Engineer: This site is crowded with arginine and lysine, with a histidine and some uncharged residues among them. How does a small protein grip so much positive charge on long, flexible side chains?

Analyst: Carboxylates can pair with the charges, and nonpolar groups can rest against the hydrocarbon stems, provided the backbone puts each within reach. The site belongs to the C-terminal domain of the chromosomal replication initiator DnaA from Tianweitania sediminis. Every structure and outcome here is a computed prediction, not an assay result.

Engineer: The target sequence is: MSQPAPPPAPVEVDAPPATRLPDRPKVTPIRTPAMATRQMIAEVAELYGCTFSEVVSDKRQRNIVDARHAAIRAVRTANPHMSLPEIGRIFNRDHSTIFHSLKQPVRAPRRRS

The starting design, a 94-residue minibinder, is: DEAIEELAEMAEDMAEIDYEDNGPTDEEIAEDLAEDAEWFAEYSFGKLEDKEKGYEFALNFVELQKKNYPGASELLTEKFKPKLEELYEKYKNQ

Structure prediction before any mutation:
């Protein structure tokens, strides 16, 4: 436990010539549940043209708000036993805000500018 | 009661959208806001037995949106009004 096996790294490949990793490795590095959740949020944010920091911030731009709703939904779906207050701590929001977010539809990413 | 408080809190949260001054056009903003308004109106009709109260919540929500972006107000009203009437007719016969 304290000495996890080295993960198969997501090799940021040795600048190989032909193609730059057209296939992503199926196997990801060993991550804690918190790190996996953070990465999920960051990946969702990227789809909406924003960052993890923006999603968990109090910014209210349309794309960030849409990303936040999508990310909250993704976290809830991936972690069905995680409580709304616990999700709220991740997003710096009250559990009632998380509850309302989960009622709303997830909008597809729109133009970023 | 609980439904009223939920709707009021949700309306405040949903209406907090910022648009950059040199960002989307007024028509794009109005379309974006109308999508939120249509969803909120339908949600309100589903939550409240008093459909006239649901109609009132929908109008109040749009007034919050107009306050936040007055440049899109006329276009938002134009896009939303027929949808609101359609939804009201749909739900008042439930």
């Amino acid at each position: 436990m304290s000495q996890p096996a080295p993960p198969p790294a997501p090799v940021e490949v040795d600048a190989p010539p032909a193609t730059r990793l057209p296939d992503r490795p199926k196997v990801t590095p060993i991550r804690t549940p918190a790190m996996a959740t953070r990465q999920m949020i960051a990946e969702v944010a990227e789809l909406y043209g924003c960052t993890f920091s923006e999603v968990v911030s109090d910014k209210r731009q349309r794309n960030i708000v849409d990303a936040r709703h999508a990310a909250i939904r993704a976290v809830r779906t991936a972690n069905p036993h995680m409580s709304l207050p616990e999700i709220g701590r991740i997003f710096n929001r009250d559990h009632s805000t998380i509850f309302h977010s989960l009622k709303q539809p997830v909008r597809a990413p729109r133009r970023r500018s | 009661d609980e439904a009223i408080e939920e709707l009021a809190e949700m309306a405040e949260d949903m209406a907090e959208i910022d648009y950059e001054d040199n960002g989307p056009t007024d028509e794009e903003i109005a379309e974006d806001l109308a999508e939120d308004a249509e969803w909120f109106a339908e949600y309100s009709f589903g939550k409240l037995e008093d459909k006239e109260k649901g109609y009132e919540f929908a109008l109040n929500f749009v007034e919050l949106q107009k306050k936040n972006y007055p440049g899109a107000s006329e276009l938002l009203t134009e896009k939303f009004k027929p949808k609101l009437e359609e939804l009201y007719e749909k739900y008042k016969n439930q």

How do they meet?

Analyst: On the binder's first helix, E6, E9, M10 and M14 lie along target H100, K103 and Q104. In the following loop, I17 and D18 meet target R60, R62 and V65. The second helix sets D32, E35 and D36 against target R62, R107 and R110, and W39 against target K103, Q104 and P105. Each mutant is one swap in the running best, which changes only when a mutant beats it.

Engineer: Is the E9→K mutant predicted to bind the target worse?

Analyst: Yes, far worse. E9, on the first helix, hydrogen-bonds to target H100, and with lysine there the binder has no reliable placement. Lysine cannot accept a hydrogen bond, and its charge probably suits this basic surface poorly.

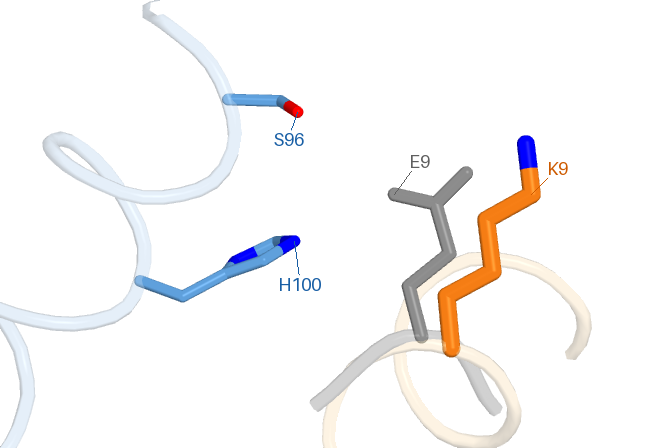
E9→K laid onto the earlier pose near target S96 and H100, with the old side chain gray, the new one orange and target residues blue. In every panel, a dashed line is a polar contact in that particular model; only those that persist from model to model count as bonds in the text.

Engineer: What happens to predicted affinity with D36→H?

Analyst: It falls sharply. D36, on the second helix, forms salt bridges with target R62 and R107. A mostly neutral histidine cannot replace that charge pairing, which may be why no dependable complex emerges.

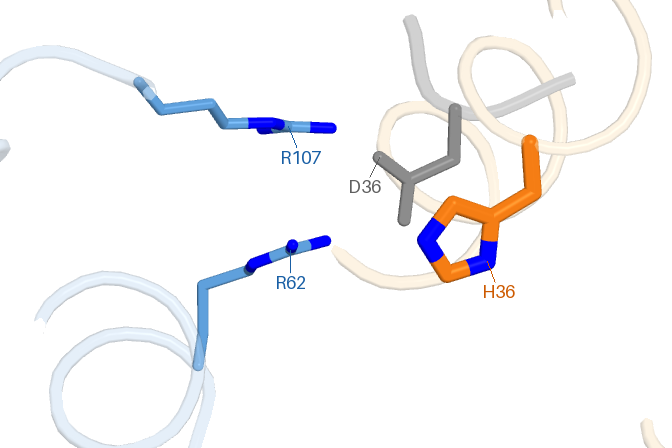
D36→H superimposed on the earlier pose, with target R62 and R107.

Engineer: Call the prediction for D36→W: better, worse or tie?

Analyst: Worse, by a wide margin, and the binding mode is again uncertain. Tryptophan can stack against arginine, but neither ring substitutes for aspartate here. The likely common cause is the missing negative charge between target R62 and R107.

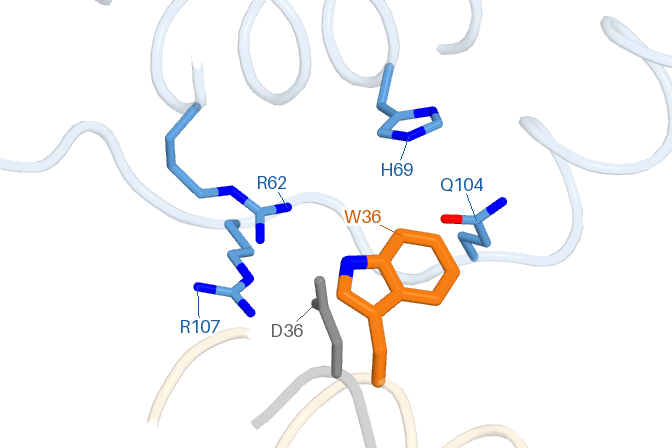
D36→W placed on the earlier pose among target R62, H69, Q104 and R107.

Engineer: Is E16→L expected to weaken binding?

Analyst: No, it is predicted to strengthen it. In the binder's loop, E16 only grazes target R60 and V65, whereas leucine settles against R60, plausibly along its hydrocarbon stem. Binder Y43 also gains a hydrogen bond to target K103. An acid with no firm partner seems worth trading for close contact, and L16 joins the running best.

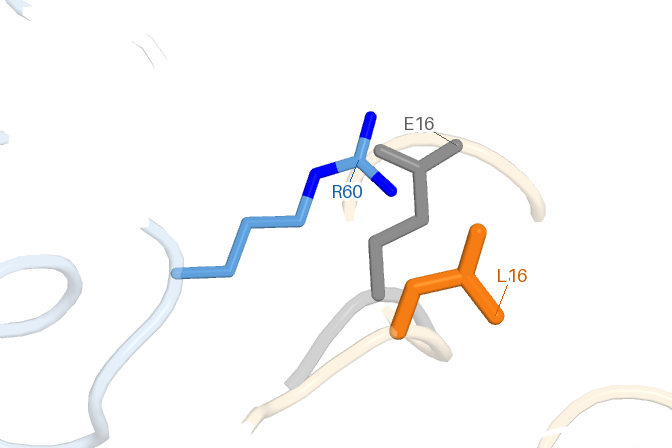
E16→L beside target R60.

Engineer: Where does modelled affinity go with E6→Y?

Analyst: Steeply down. In the running best, E6 on the first helix touches target H100 and forms a salt bridge with K103. Tyrosine keeps only the H100 contact, and binder Y43 loses its bond to K103. Binder K47 also leaves the vicinity of K103, but relief from that like charge apparently does not compensate.

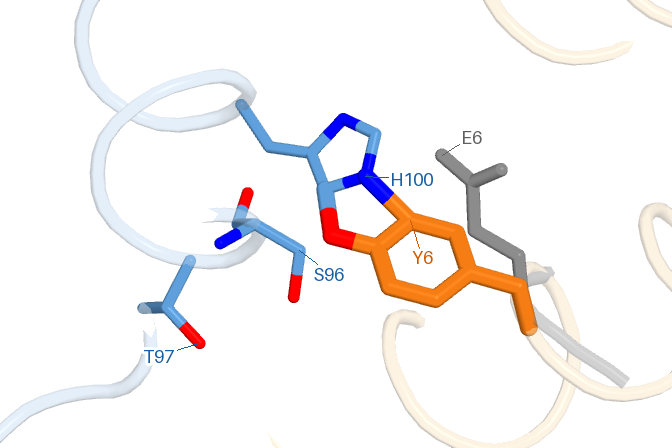
E6→Y near target S96, T97 and H100, with the old binder laid onto the new pose.

Engineer: And E6→R: a predicted gain, loss or tie?

Analyst: A large loss, with no trustworthy pose. Arginine puts a positive charge where glutamate pairs with target K103. Since neutral tyrosine also suffers, losing the acid may matter apart from any repulsion.

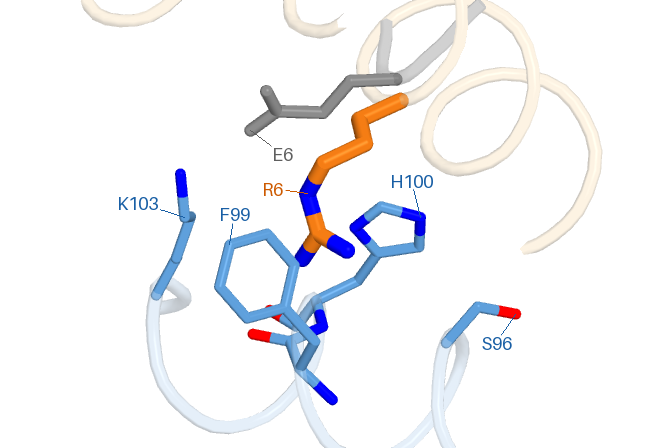
E6→R overlaid on the earlier pose, with target S96, F99, H100 and K103.

Engineer: Does E20→Q come out as a weaker binder in the predictions?

Analyst: Yes, much weaker, with no settled docking. E20 sits in the loop without a lasting target contact, so contacts don't explain this. Longer-range attraction or the loop's shape might be involved.

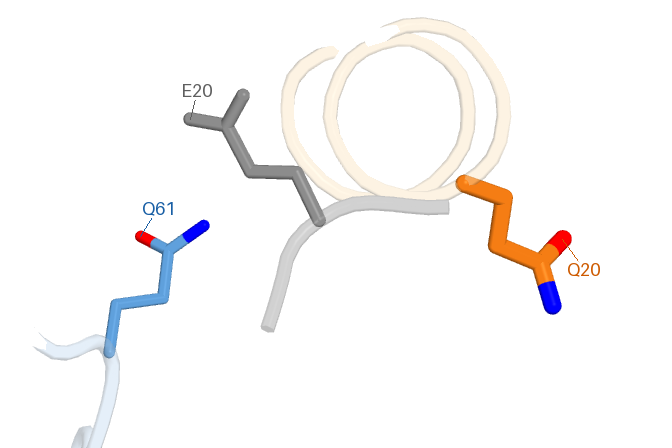
E20→Q set onto the earlier pose near target Q61.

Engineer: What does D32→E do to computed affinity?

Analyst: It lowers it greatly. D32, on the second helix, nestles against target R62, forms salt bridges with R62 and R107, and has a hydrogen bond to R107 involving backbone. Glutamate keeps the charge, yet the mutant has no convincing placement. One extra methylene probably carries the carboxylate out of position.

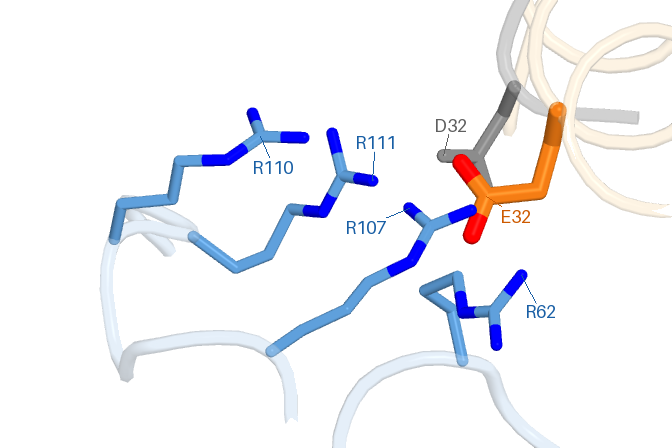
D32→E superimposed on the earlier pose, with target R62, R107, R110 and R111.

Engineer: How would you tag the prediction for D18→W?

Analyst: Far worse, with the complex unresolved. Here D18 lies against target R60 and Q61, and its backbone hydrogen-bonds to the backbone of R60 and R62. Tryptophan has the same backbone atoms, but its bulk or lack of charge may keep the loop from approaching so closely.

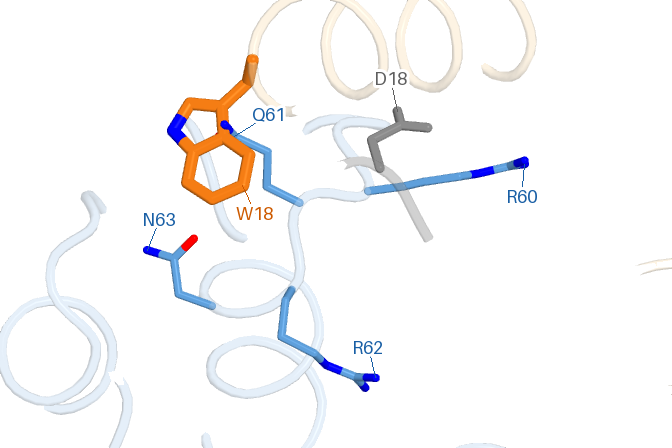
D18→W placed on the earlier pose beside target R60, Q61, R62 and N63.

Engineer: Should we expect poorer binding from W39→Q?

Analyst: Yes, the prediction is much poorer. W39, on the second helix, spans target K103, Q104 and P105, while glutamine reaches only P105. The first helix's contacts change too: binder E6 and M10 lose touch with target H100, E9 leans on it, and M10 meets Q104. The broad ring seems to help seat both helices.

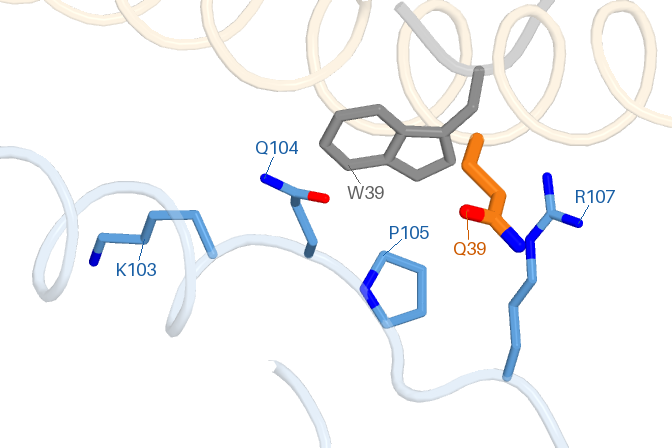
W39→Q with target K103, Q104, P105 and R107.

Engineer: How does predicted affinity respond to D32→A?

Analyst: It drops heavily, and no clear binding mode remains. Alanine suits a helix but offers no salt bridge to target R62 or R107. Taken with the glutamate mutant, this suggests the position needs both the charge and the right reach.

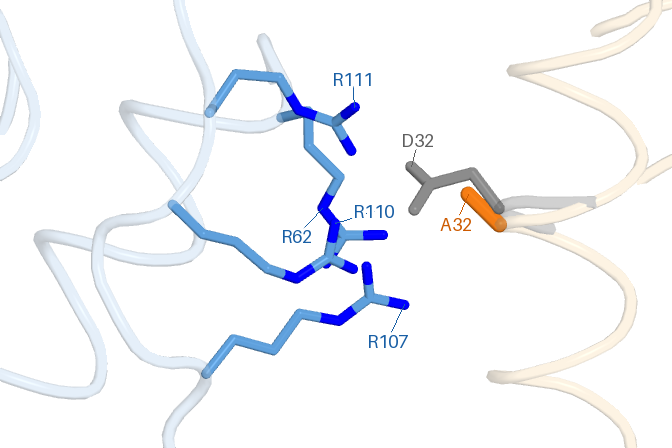
D32→A overlaid on the earlier pose, with target R62, R107, R110 and R111.

Engineer: Better, worse or tie for D13→E, as modelled?

Analyst: Better. D13, on the first helix, hardly reaches target T97 and H100, while glutamate lies against both and hydrogen-bonds to them. The extra methylene that seems to spoil position 32 appears to close a gap here. Binder E6 loses its H100 contact and K103 salt bridge, and Y43 its bond to K103, but the mutant still comes out ahead. The running best now carries L16 and E13.

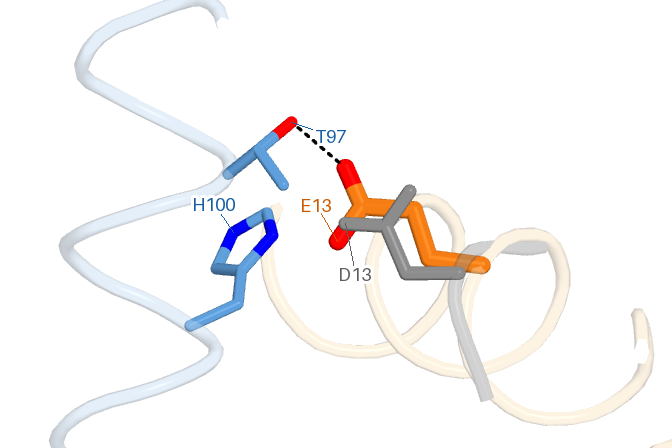
D13→E with target T97 and H100.

Engineer: Is Y43→T predicted to bind less well?

Analyst: Yes, far less well, and its placement is uncertain. Y43, on the second helix, now only brushes target K103, which hardly accounts for so large an effect. A short, branched threonine may support the binder's helix less well.

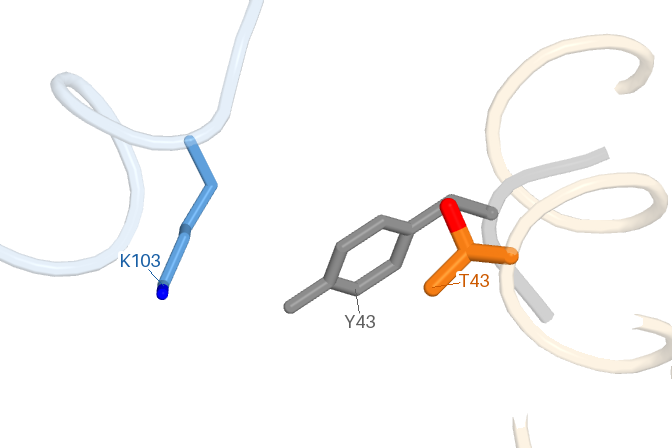
Y43→T set onto the earlier pose near target K103.

Engineer: What becomes of expected affinity with N22→H?

Analyst: It falls a long way, leaving no credible pose. N22 has no persistent target contact, so the interface offers no explanation. Asparagine often stabilizes turns, and it may be shaping the binder's loop.

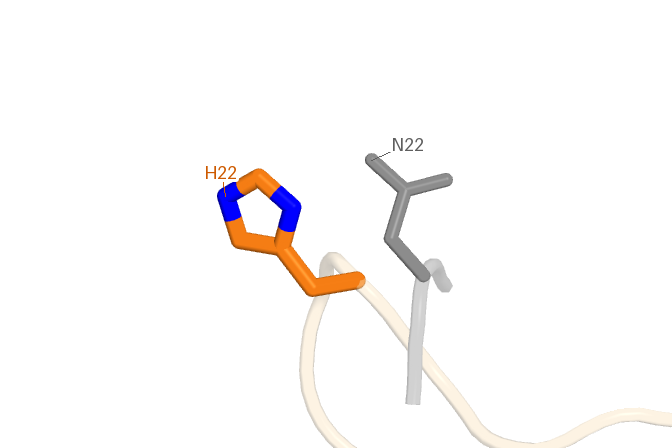
N22→H, with no target residue close enough to be drawn.

Engineer: Which way does the prediction go for E35→L, or is it a tie?

Analyst: Much worse. E35, on the second helix, rests against target R107 and forms salt bridges with R107 and R110. With leucine, the binder finds no dependable fit. Unlike E16, this acid has firm partners, and nonpolar contact presumably cannot replace them.

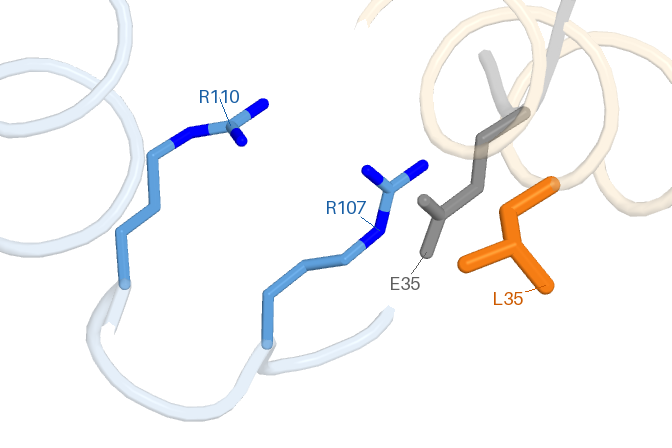
E35→L beside target R107 and R110.

Engineer: Does M14→Q weaken modelled binding?

Analyst: Yes, severely, with no assured pose. M14, on the first helix, lies against target Q104. Glutamine is similar in length, but its amide needs hydrogen-bond partners, so the spot probably prefers a nonpolar side chain even though the target residue is polar.

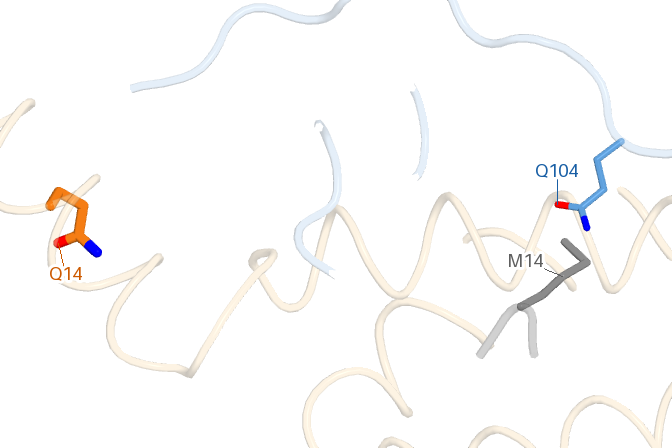
M14→Q superimposed on the earlier pose beside target Q104.

Engineer: What happens to computed affinity when D32→W goes in?

Analyst: It plunges, and the docking is indeterminate. In this running best, D32 pairs with target R110 as well as R62 and R107. Tryptophan removes the charge and adds bulk. All the replacements here point toward a need for a short acid.

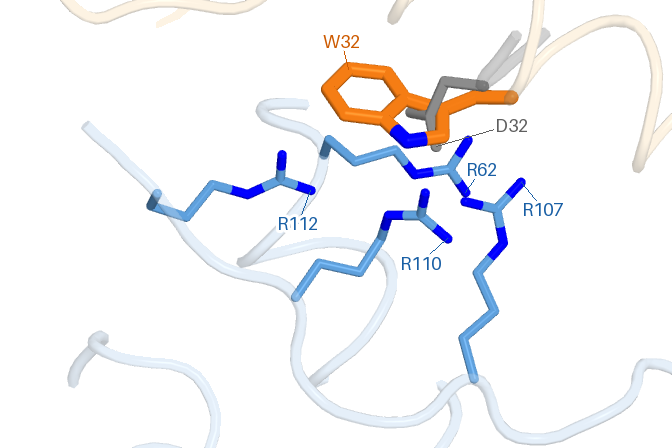
D32→W placed on the earlier pose among target R62, R107, R110 and R112.

Engineer: Give E6→Q its predicted tag: better, worse or tie?

Analyst: Far worse, without a reliable complex. By now E6 only skims target F99 and H100, so direct contacts say little. Glutamine, tyrosine and arginine all remove its negative charge, which suggests that it helps attract the basic target even without a steady salt bridge.

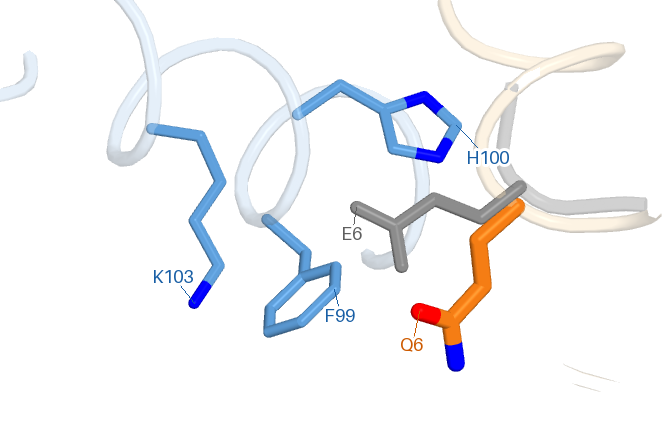
E6→Q overlaid on the earlier pose, with target F99, H100 and K103.

Engineer: Is the W39→L mutant expected to bind worse?

Analyst: Yes, far worse. Leucine keeps target P105 but loses K103 and Q104, and the binder shifts. Binder M10 comes away from target H100, and E13 from T97. Polar glutamine and nonpolar leucine give up the same contacts, so the ring's breadth is probably what counts.

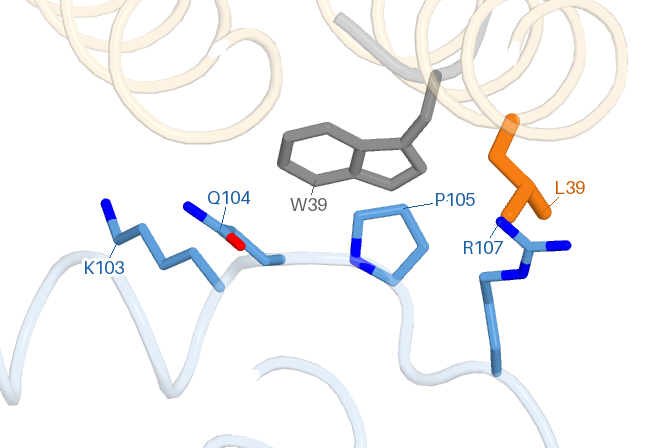
W39→L with target K103, Q104, P105 and R107.

Engineer: Which design is best overall?

Analyst: The one carrying E16→L and D13→E. It is predicted to bind far better than the start, with a confidently modelled interface.

Its sequence is: DEAIEELAEMAEEMALIDYEDNGPTDEEIAEDLAEDAEWFAEYSFGKLEDKEKGYEFALNFVELQKKNYPGASELLTEKFKPKLEELYEKYKNQ

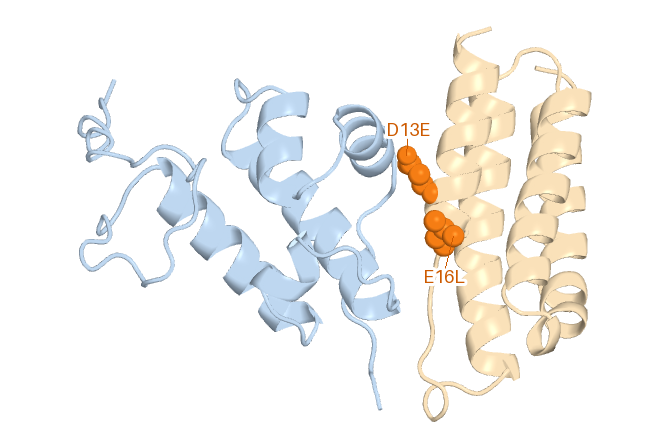
The whole final complex, with the target pale blue, the binder pale orange and side chains that differ from the start as orange spheres.

Engineer: So what does this target want from a binder?

Analyst: The predictions favor acids placed exactly against its arginines: binder D32, E35 and D36 facing target R62, R107 and R110, with the short aspartate at 32. At binder position 13 they favor the longer glutamate, which reaches target T97 and H100.

Beside those charges, they favor a broad ring at binder W39 across target K103, Q104 and P105, nonpolar M14 against target Q104, and leucine at binder position 16. In the loop, a small acidic D18 goes with backbone pairing to target R60 and R62. Binder M10, I17 and Y19 also make contact, though no swap tests them.

The predictions argue against reversing the charge of binder E6 or E9, neutralizing paired acids, shrinking W39 or enlarging D18 or D32. They also warn against treating a residue as free to change because it makes little contact: binder E6, E20, N22 and Y43 all look dispensable by that test, and each swap tried there is predicted to weaken binding greatly.